# Substitutions in an antibody Fv modelled against HspQ

The starting design was an antibody Fv positioned against the bacterial heat shock protein HspQ, mainly over loops and adjoining strands. All structures and outcomes here were predicted computationally, and none was tested by experiment.

Target sequence: MIDQIAPPDIVETKFSIGDVVRHRIFDFRGVVFDIDPVFANSEEWYQSIPEPVRPAKDQPFYHLFAENAESSYIAYVSQQNLLPDHQQGPINHPGIDAVFEGWDGDQYQLKRLMRQ

Starting design: VH: QVQLVESGGGVVRPGRSLRLSCAASGFTLSSYAMNWVRQAPGKGLEWVAYINSSGSRKYYRDSVKGRFTISRDDSKNTLYLQMNSLRTEDTAVYYCARAPLVFFEPSGPTMKEEVWGLGTTVTVSS VL: DIVMTQSPLSLSVTPGEPASISCRSSQSPDSGDGLLVVDWYLQKPGHSPQLLIYLFTNRASGVPDRFSGSGSGTEYTLKISRVEAEDVGVYYCMQISEETRTFGQGTKLEIK

Backbone model:
Amino acid sequence: MIDQIAPPDIVETKFSIGDVVRHRIFDFRGVVFDIDPVFANSEEWYQSIPEPVRPAKDQPFYHLFAENAESSYIAYVSQQNLLPDHQQGPINHPGIDAVFEGWDGDQYQLKRLMRQ
Amino acid sequence: QVQLVESGGGVVRPGRSLRLSCAASGFTLSSYAMNWVRQAPGKGLEWVAYINSSGSRKYYRDSVKGRFTISRDDSKNTLYLQMNSLRTEDTAVYYCARAPLVFFEPSGPTMKEEVWGLGTTVTVSS
Amino acid sequence: DIVMTQSPLSLSVTPGEPASISCRSSQSPDSGDGLLVVDWYLQKPGHSPQLLIYLFTNRASGVPDRFSGSGSGTEYTLKISRVEAEDVGVYYCMQISEETRTFGQGTKLEIK
Repeated sequence: MIDQIAPPDIVETKFSIGDVVRHRIFDFRGVVFDIDPVFANSEEWYQSIPEPVRPAKDQPFYHLFAENAESSYIAYVSQQNLLPDHQQGPINHPGIDAVFEGWDGDQYQLKRLMRQ
Repeated sequence: QVQLVESGGGVVRPGRSLRLSCAASGFTLSSYAMNWVRQAPGKGLEWVAYINSSGSRKYYRDSVKGRFTISRDDSKNTLYLQMNSLRTEDTAVYYCARAPLVFFEPSGPTMKEEVWGLGTTVTVSS
Repeated sequence: DIVMTQSPLSLSVTPGEPASISCRSSQSPDSGDGLLVVDWYLQKPGHSPQLLIYLFTNRASGVPDRFSGSGSGTEYTLKISRVEAEDVGVYYCMQISEETRTFGQGTKLEIK
């Protein structure tokens, strides 16, 4: 057994940058463009979530280019509240072209300069 | 000027079928999740069926599963409820409703208004 | 299925006095396997229902600040700090889960 000095302090993420996801309760979709391994927004934002459904901070939180019927916006959603949604096709969000080359039928591909 | 108008209610005998319609104006119905909710005379509200904005997910209360089907026709901006094998306990006013739209922005959740129709009456009696 | 139980089922209130309506879910909103959220509706006599409170505590647009929602565990409360005549009607809590929505039985609020 090799318990290397590299402790597993990174929580395993369910989704990757470029994945299309949906909220498990509310009817909106988005594409992941950034990932916080643990909660990294303000305490004020956290406390604005009603206590009965306030998510644990020690899980990944995802930054989404999100869309619904009324608008395109930036969403911040805990891992526990997201489900995959790639089978429902691409997202229409103006921020996508700044980060992604395009939709490949399954996932958005990062621009080459963004990959390194 | 957002409006939902139900139609297709009536009086039928048990075991028969009806199709309810819900015509939307002032918004694109297929952009929103929609519900059917019913209310028996003198009774409380009872959720019946749900369809999400894309139509890929449909959910029903247990007592109507296999008998009722929610659907929509985008070309007519109209939601439907097909009700088969009707029973006396299905007697109610049936409402269609646009689900509230909740936004999850970094500044916190916000909400766009829900919309309800005025209802259409279904009576199932022998 | 998830059951929502309201109490009281009927409430008679003198104008200006507070009112409190409780709602209990048969299933915890604590996630893991499922998420459950609670909204509150008012149906005024002769009208379609209208949303008052969404996501346990948030007032819908145009709802006066005398209405407030709270809850913990499986118990949720709608409070009206000072009842007014226009508050007459039937109040419903409603749960929203991934596949179902369930109304409570309703609480009829009357003046006097």

Binder residues carry the prefix H: (heavy) or L: (light), target residues carry none, and numbering is sequential along each chain. In CDR-H3, H:V102, H:F103 and H:F104 lay against an aromatic surface formed by F26, F28 and Y73. H:Y32 hydrogen-bonded to E70, and H:S53 to D27. The light chain covered I25, P50, P52 and V53, while salt bridges joined H:R57 to D85 and L:E98 to R24.

## 1. H:E105L/L:S97L

The H:E105L/L:S97L variant was predicted to bind less well than the starting design. H:L105 in CDR-H3 kept the backbone hydrogen bond to W45 and the packing against Y73, and L:L97, like the serine, only grazed I25. L:P29 lost P52 while H:K112 gained a salt bridge to E70, so the contacts gave no clear explanation.

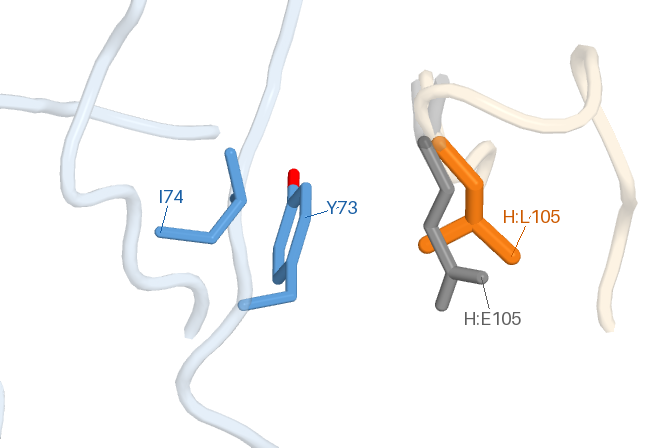
H:E105L near Y73 and I74, with the old side chain gray, the new one orange and target residues blue. Throughout, dashed lines are the polar contacts of just the one model drawn; a bond that most other predictions lack is treated as absent in the text.

## 2. H:V102I

Predicted binding remained comparable after H:V102I. Both branched side chains rested on F26, suggesting that the extra carbon was accommodated without benefit. The starting design remained the running best.

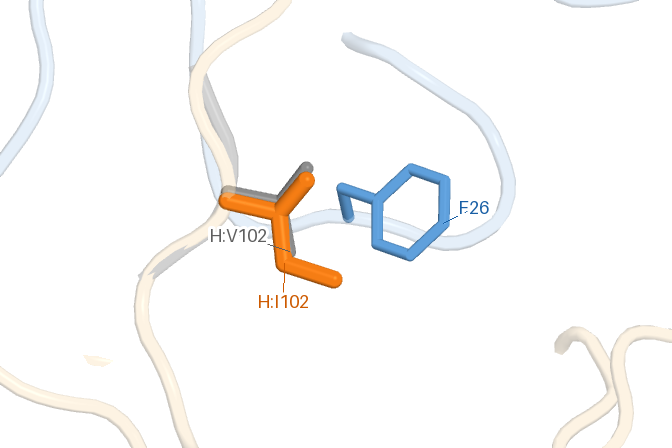
H:V102I beside target F26.

## 3. H:E105T

Introducing H:E105T conserved the modelled affinity, and it was not retained. Threonine preserved the contacts with W45 and Y73. Because the bond to W45 came from the binder's backbone, the glutamate's charge was probably dispensable.

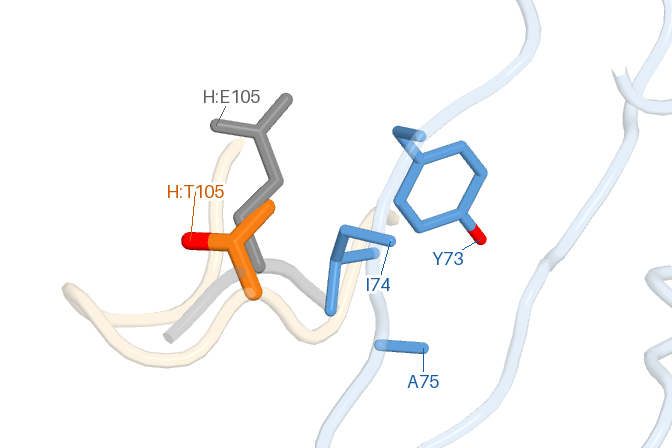
H:E105T with target Y73, I74 and A75.

## 4. H:S53V/H:P106A

The H:S53V/H:P106A variant was computed to bind far less strongly than the running best. H:S53 in CDR-H2 had bonded to D27 through both backbone and side chain, and H:P106 had contacted W45 and I74. The variant could not be placed reliably. Losing the serine hydroxyl was a plausible cause, but neither substitution was tested alone.

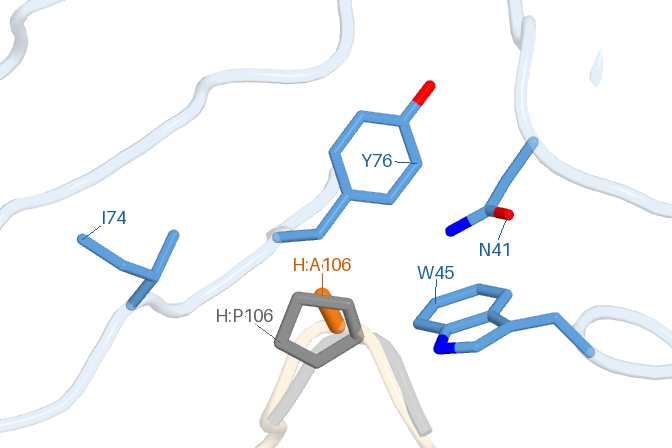
H:P106A with target N41, W45, I74 and Y76.

## 5. L:S31W/L:S97W

L:S31W/L:S97W was expected to weaken binding. L:S31 had lacked a stable partner, and L:S97 had only brushed I25. Bulky indoles may have crowded these sites, although the modelled complex was too uncertain to show this.

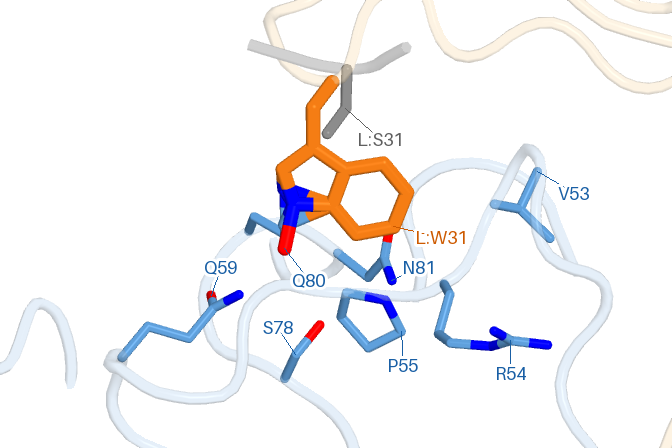
L:S31W with target V53, R54, P55, Q80 and N81.

## 6. H:L101Q/L:D30Y

Between the running best and the H:L101Q/L:D30Y variant, the better predicted binder was the variant. In CDR-L1, an aspartate that scarcely reached P52 became a tyrosine that packed against V53 and Q80 and hydrogen-bonded to N81 and the V53 backbone. H:Q101 exchanged leucine's packing against N68 and E70 for a hydrogen bond to the D27 backbone. Either could have helped by supplying polar partners, with tyrosine also adding a broad ring. Both were carried forward.

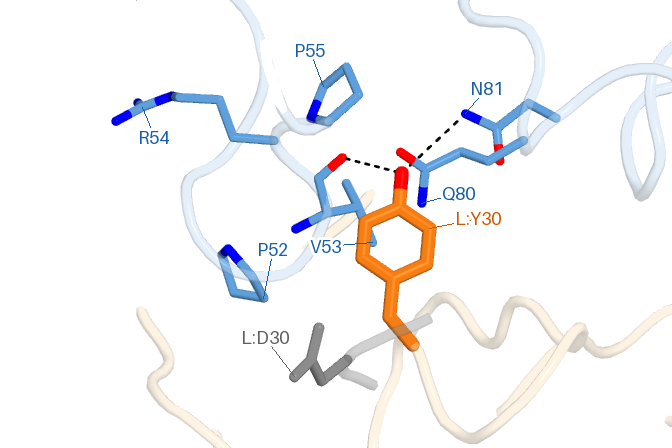
L:D30Y with target P52, V53, Q80 and N81.

## 7. H:R57G/L:E98R

Modelled binding deteriorated sharply after H:R57G/L:E98R. Glycine removed the D85 salt bridge and the packing against R22. In CDR-L3, L:E98, by now only lightly touching R24, I25 and L83, became a positive charge close to R22. Repulsion and lost contact may both have contributed.

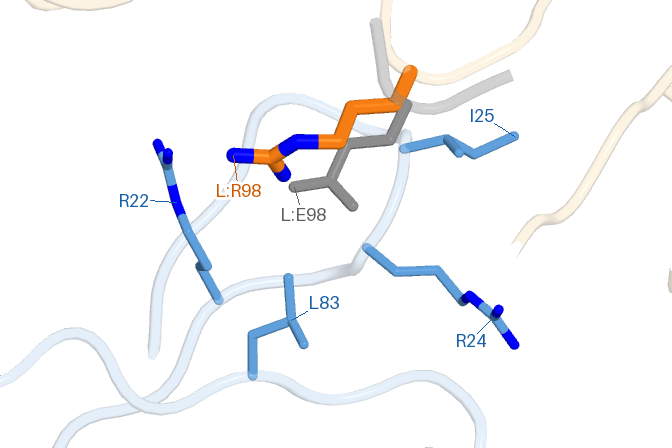
L:E98R with target R22, R24, I25 and L83.

## 8. L:L35M/L:S97M

L:L35M/L:S97M left the predicted affinity about the same and was not kept. L:M35 covered R24, I25 and V53 as leucine had, consistent with a site that accepts either nonpolar chain. L:M97 still made only marginal contact with I25.

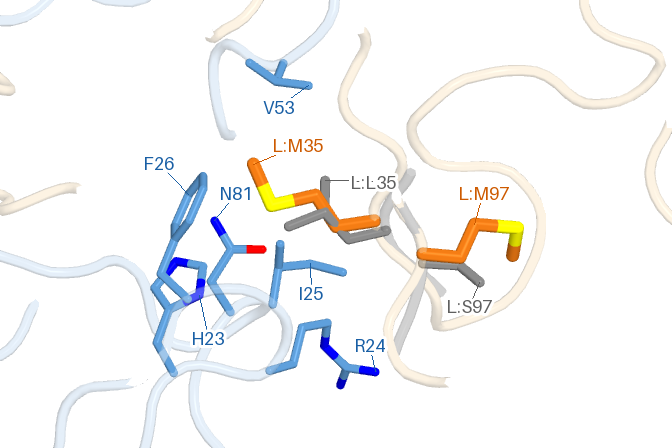
L:L35M/L:S97M with target R24, I25, F26 and V53.

## 9. L:F56W/L:E98K

The L:F56W/L:E98K variant was predicted to bind much less strongly than the running best. Tryptophan in CDR-L2 kept P50 and V53 but lost P52, and L:Y30 lost its bond to N81. L:K98 put a positive charge near R24. As in design 7, charge reversal at this position accompanied a large decline, which suggested repulsion without isolating it.

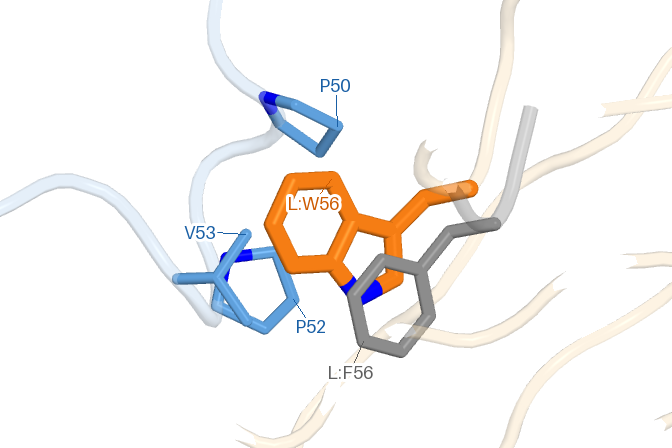
L:F56W with target P50, P52 and V53.

## 10. H:F104W/L:Y30E

The predictions indicated that H:F104W/L:Y30E made binding weaker. H:W104 stayed on F26 and F28 but traded H23 for I49, and L:V37 lost F26. L:E30 gave up the tyrosine's packing and hydrogen bonds and merely skimmed P52, like the original aspartate. That loss was a likely contributor, though the larger ring in CDR-H3 may also have mattered.

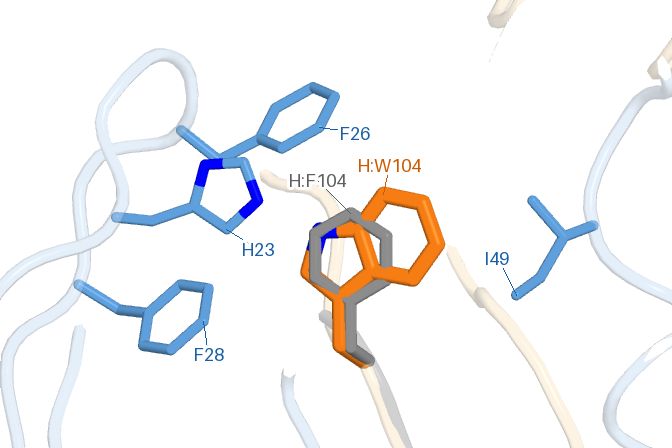
H:F104W with target H23, F26, F28 and I49.

## 11. L:N58K

The L:N58K variant was a better predicted binder than the running best and replaced it. Asparagine in CDR-L2 had hardly reached P50, whereas lysine lay against it and hydrogen-bonded to the S48 backbone. The longer chain apparently offered both a nonpolar stem for the proline and a terminal hydrogen-bond donor. Elsewhere, H:P109 gained contact with I49, and H:S31 with E70.

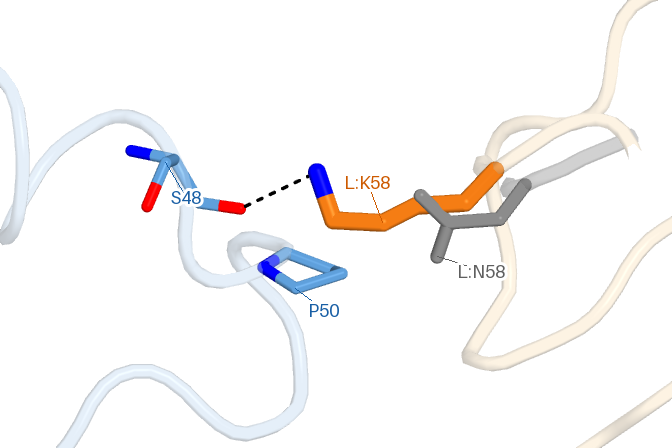
L:N58K with target S48 and P50.

## 12. H:E105G/H:P106R

Computed binding improved after H:E105G/H:P106R, and both substitutions were carried forward. The two positions kept the contacts they had in the running best: backbone bonds to W45 and N41, and packing against I74. The addition was a hydrogen bond from the neighbouring H:F104 backbone to Y73. Introducing glycine and removing proline may have let CDR-H3 settle more favorably.

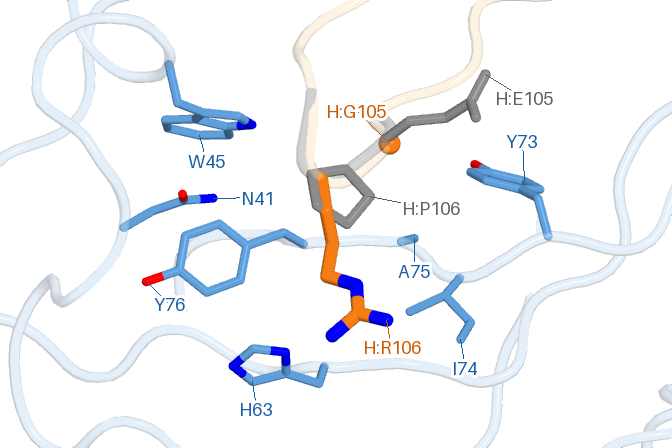
H:E105G/H:P106R with target N41, W45, Y73 and I74.

## 13. H:S56N

With H:S56N, the expected affinity was conserved and the running best stood. Asparagine packed against Q88 and hydrogen-bonded to it, where serine had made only glancing contact. The new bond may have done little more than replace bonds to water.

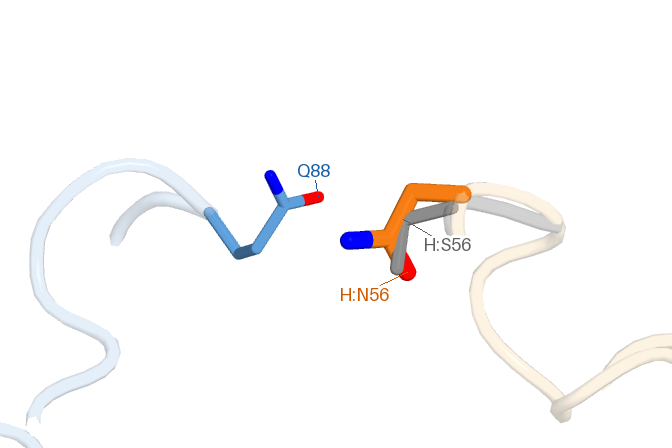
H:S56N beside target Q88.

## 14. H:T28R/H:R57Y

The H:T28R/H:R57Y variant was modelled as binding less strongly than the running best. H:R28 in CDR-H1 replaced a backbone bond to E70 with packing and a salt bridge. H:Y57 lost the D85 salt bridge but hydrogen-bonded to R22 and D85. These exchanges did not clearly explain the decline, which may have reflected the loss of the H:F104 bond to Y73 and the L:L35 contact with R24.

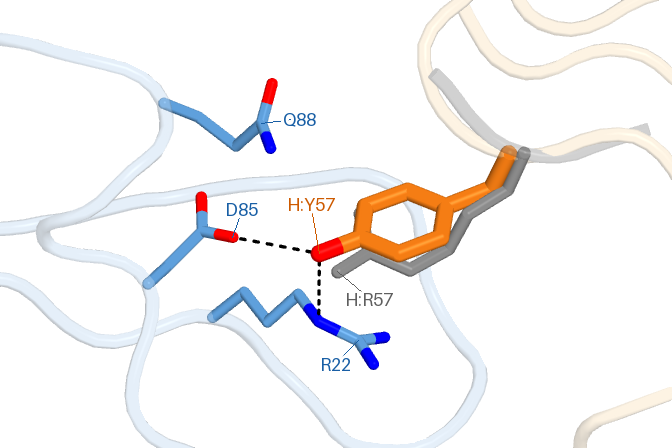
H:R57Y with target R22, D85 and Q88.

## 15. H:P109I

H:P109I was expected to make binding neither stronger nor weaker and was not adopted. Isoleucine in CDR-H3 kept I49 but lost S48. H:R106 gained contacts with H63, I74 and Y76 while H:F104 lost its bond to Y73, changes that may have offset each other.

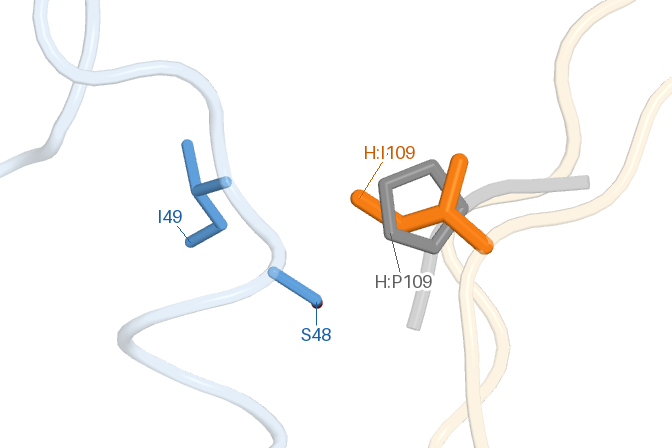
H:P109I with target S48 and I49.

## 16. H:S107F

Of the running best and the H:S107F variant, neither was the better predicted binder, so serine stayed. It had grazed W45, and phenylalanine only grazed W45 and S48, apparently finding no pocket for its ring.

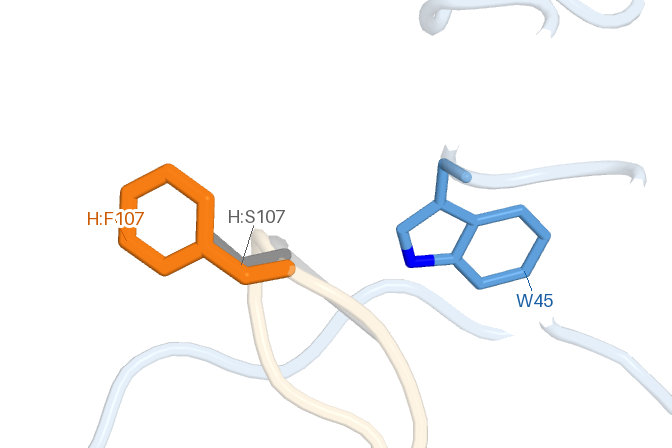
H:S107F beside target W45.

## 17. H:N52F/H:R57F

Predicted binding remained comparable after H:N52F/H:R57F, and the pair was not kept. H:F52 turned a faint contact with D27 into packing, while H:F57 stayed against R22 without the D85 salt bridge. That packing, with new hydrogen bonds from H:A33 to D27 and H:S56 to Q88, may have compensated.

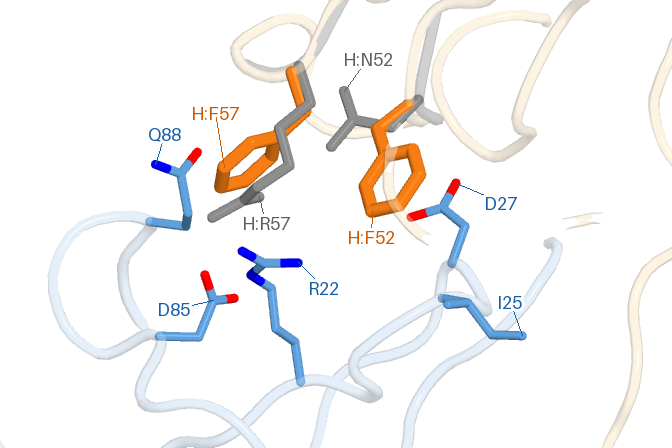
H:N52F/H:R57F with target R22, D27, D85 and Q88.

## The best design and what HspQ favored

Design 12 was the best overall, with far better predicted binding than the start and a confidently modelled interface. It carried H:L101Q/H:E105G/H:P106R/L:D30Y/L:N58K.

Final design: VH: QVQLVESGGGVVRPGRSLRLSCAASGFTLSSYAMNWVRQAPGKGLEWVAYINSSGSRKYYRDSVKGRFTISRDDSKNTLYLQMNSLRTEDTAVYYCARAPQVFFGRSGPTMKEEVWGLGTTVTVSS VL: DIVMTQSPLSLSVTPGEPASISCRSSQSPYSGDGLLVVDWYLQKPGHSPQLLIYLFTKRASGVPDRFSGSGSGTEYTLKISRVEAEDVGVYYCMQISEETRTFGQGTKLEIK

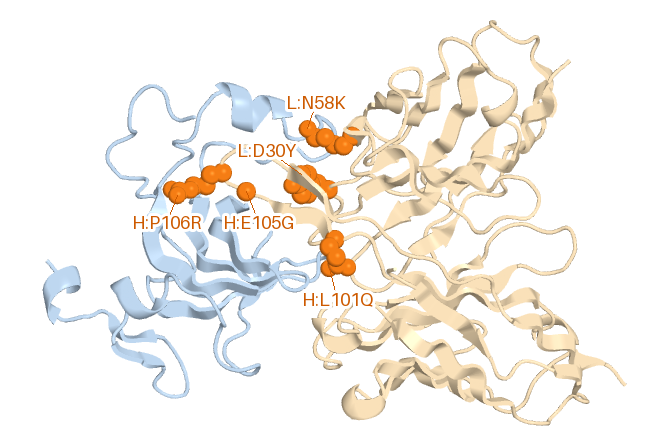
The final complex, with HspQ pale blue, the binder pale orange and side chains that differ from the start as orange spheres.

The predictions favored a nonpolar centre, with H:V102, H:F103 and H:F104 against F26, F28 and Y73, flanked by L:L35 and L:F56 over I25 and the P50–V53 loop. Around it, they favored side chains that could both pack and hydrogen-bond: L:Y30 at V53 and N81, and L:K58 at S48 and P50. Only the lysine's benefit was isolated, as the tyrosine arrived with H:Q101. The H:G105/H:R106 pair suited a stretch that bonded through its backbone. The best design also retained hydroxyls at H:Y32 and H:S53 for E70 and D27, H:R57 for D85, and an acidic L:E98, now paired with R22.

On the evidence of paired substitutions, the predictions argued against placing a positive charge at light position 98, near R22 and R24, or an acid at light position 30. Removing the H:S53 hydroxyl or the H:R57 side chain also accompanied large predicted losses, and every design that introduced tryptophan fared worse. Larger side chains at H:S56 and H:S107 brought no predicted gain.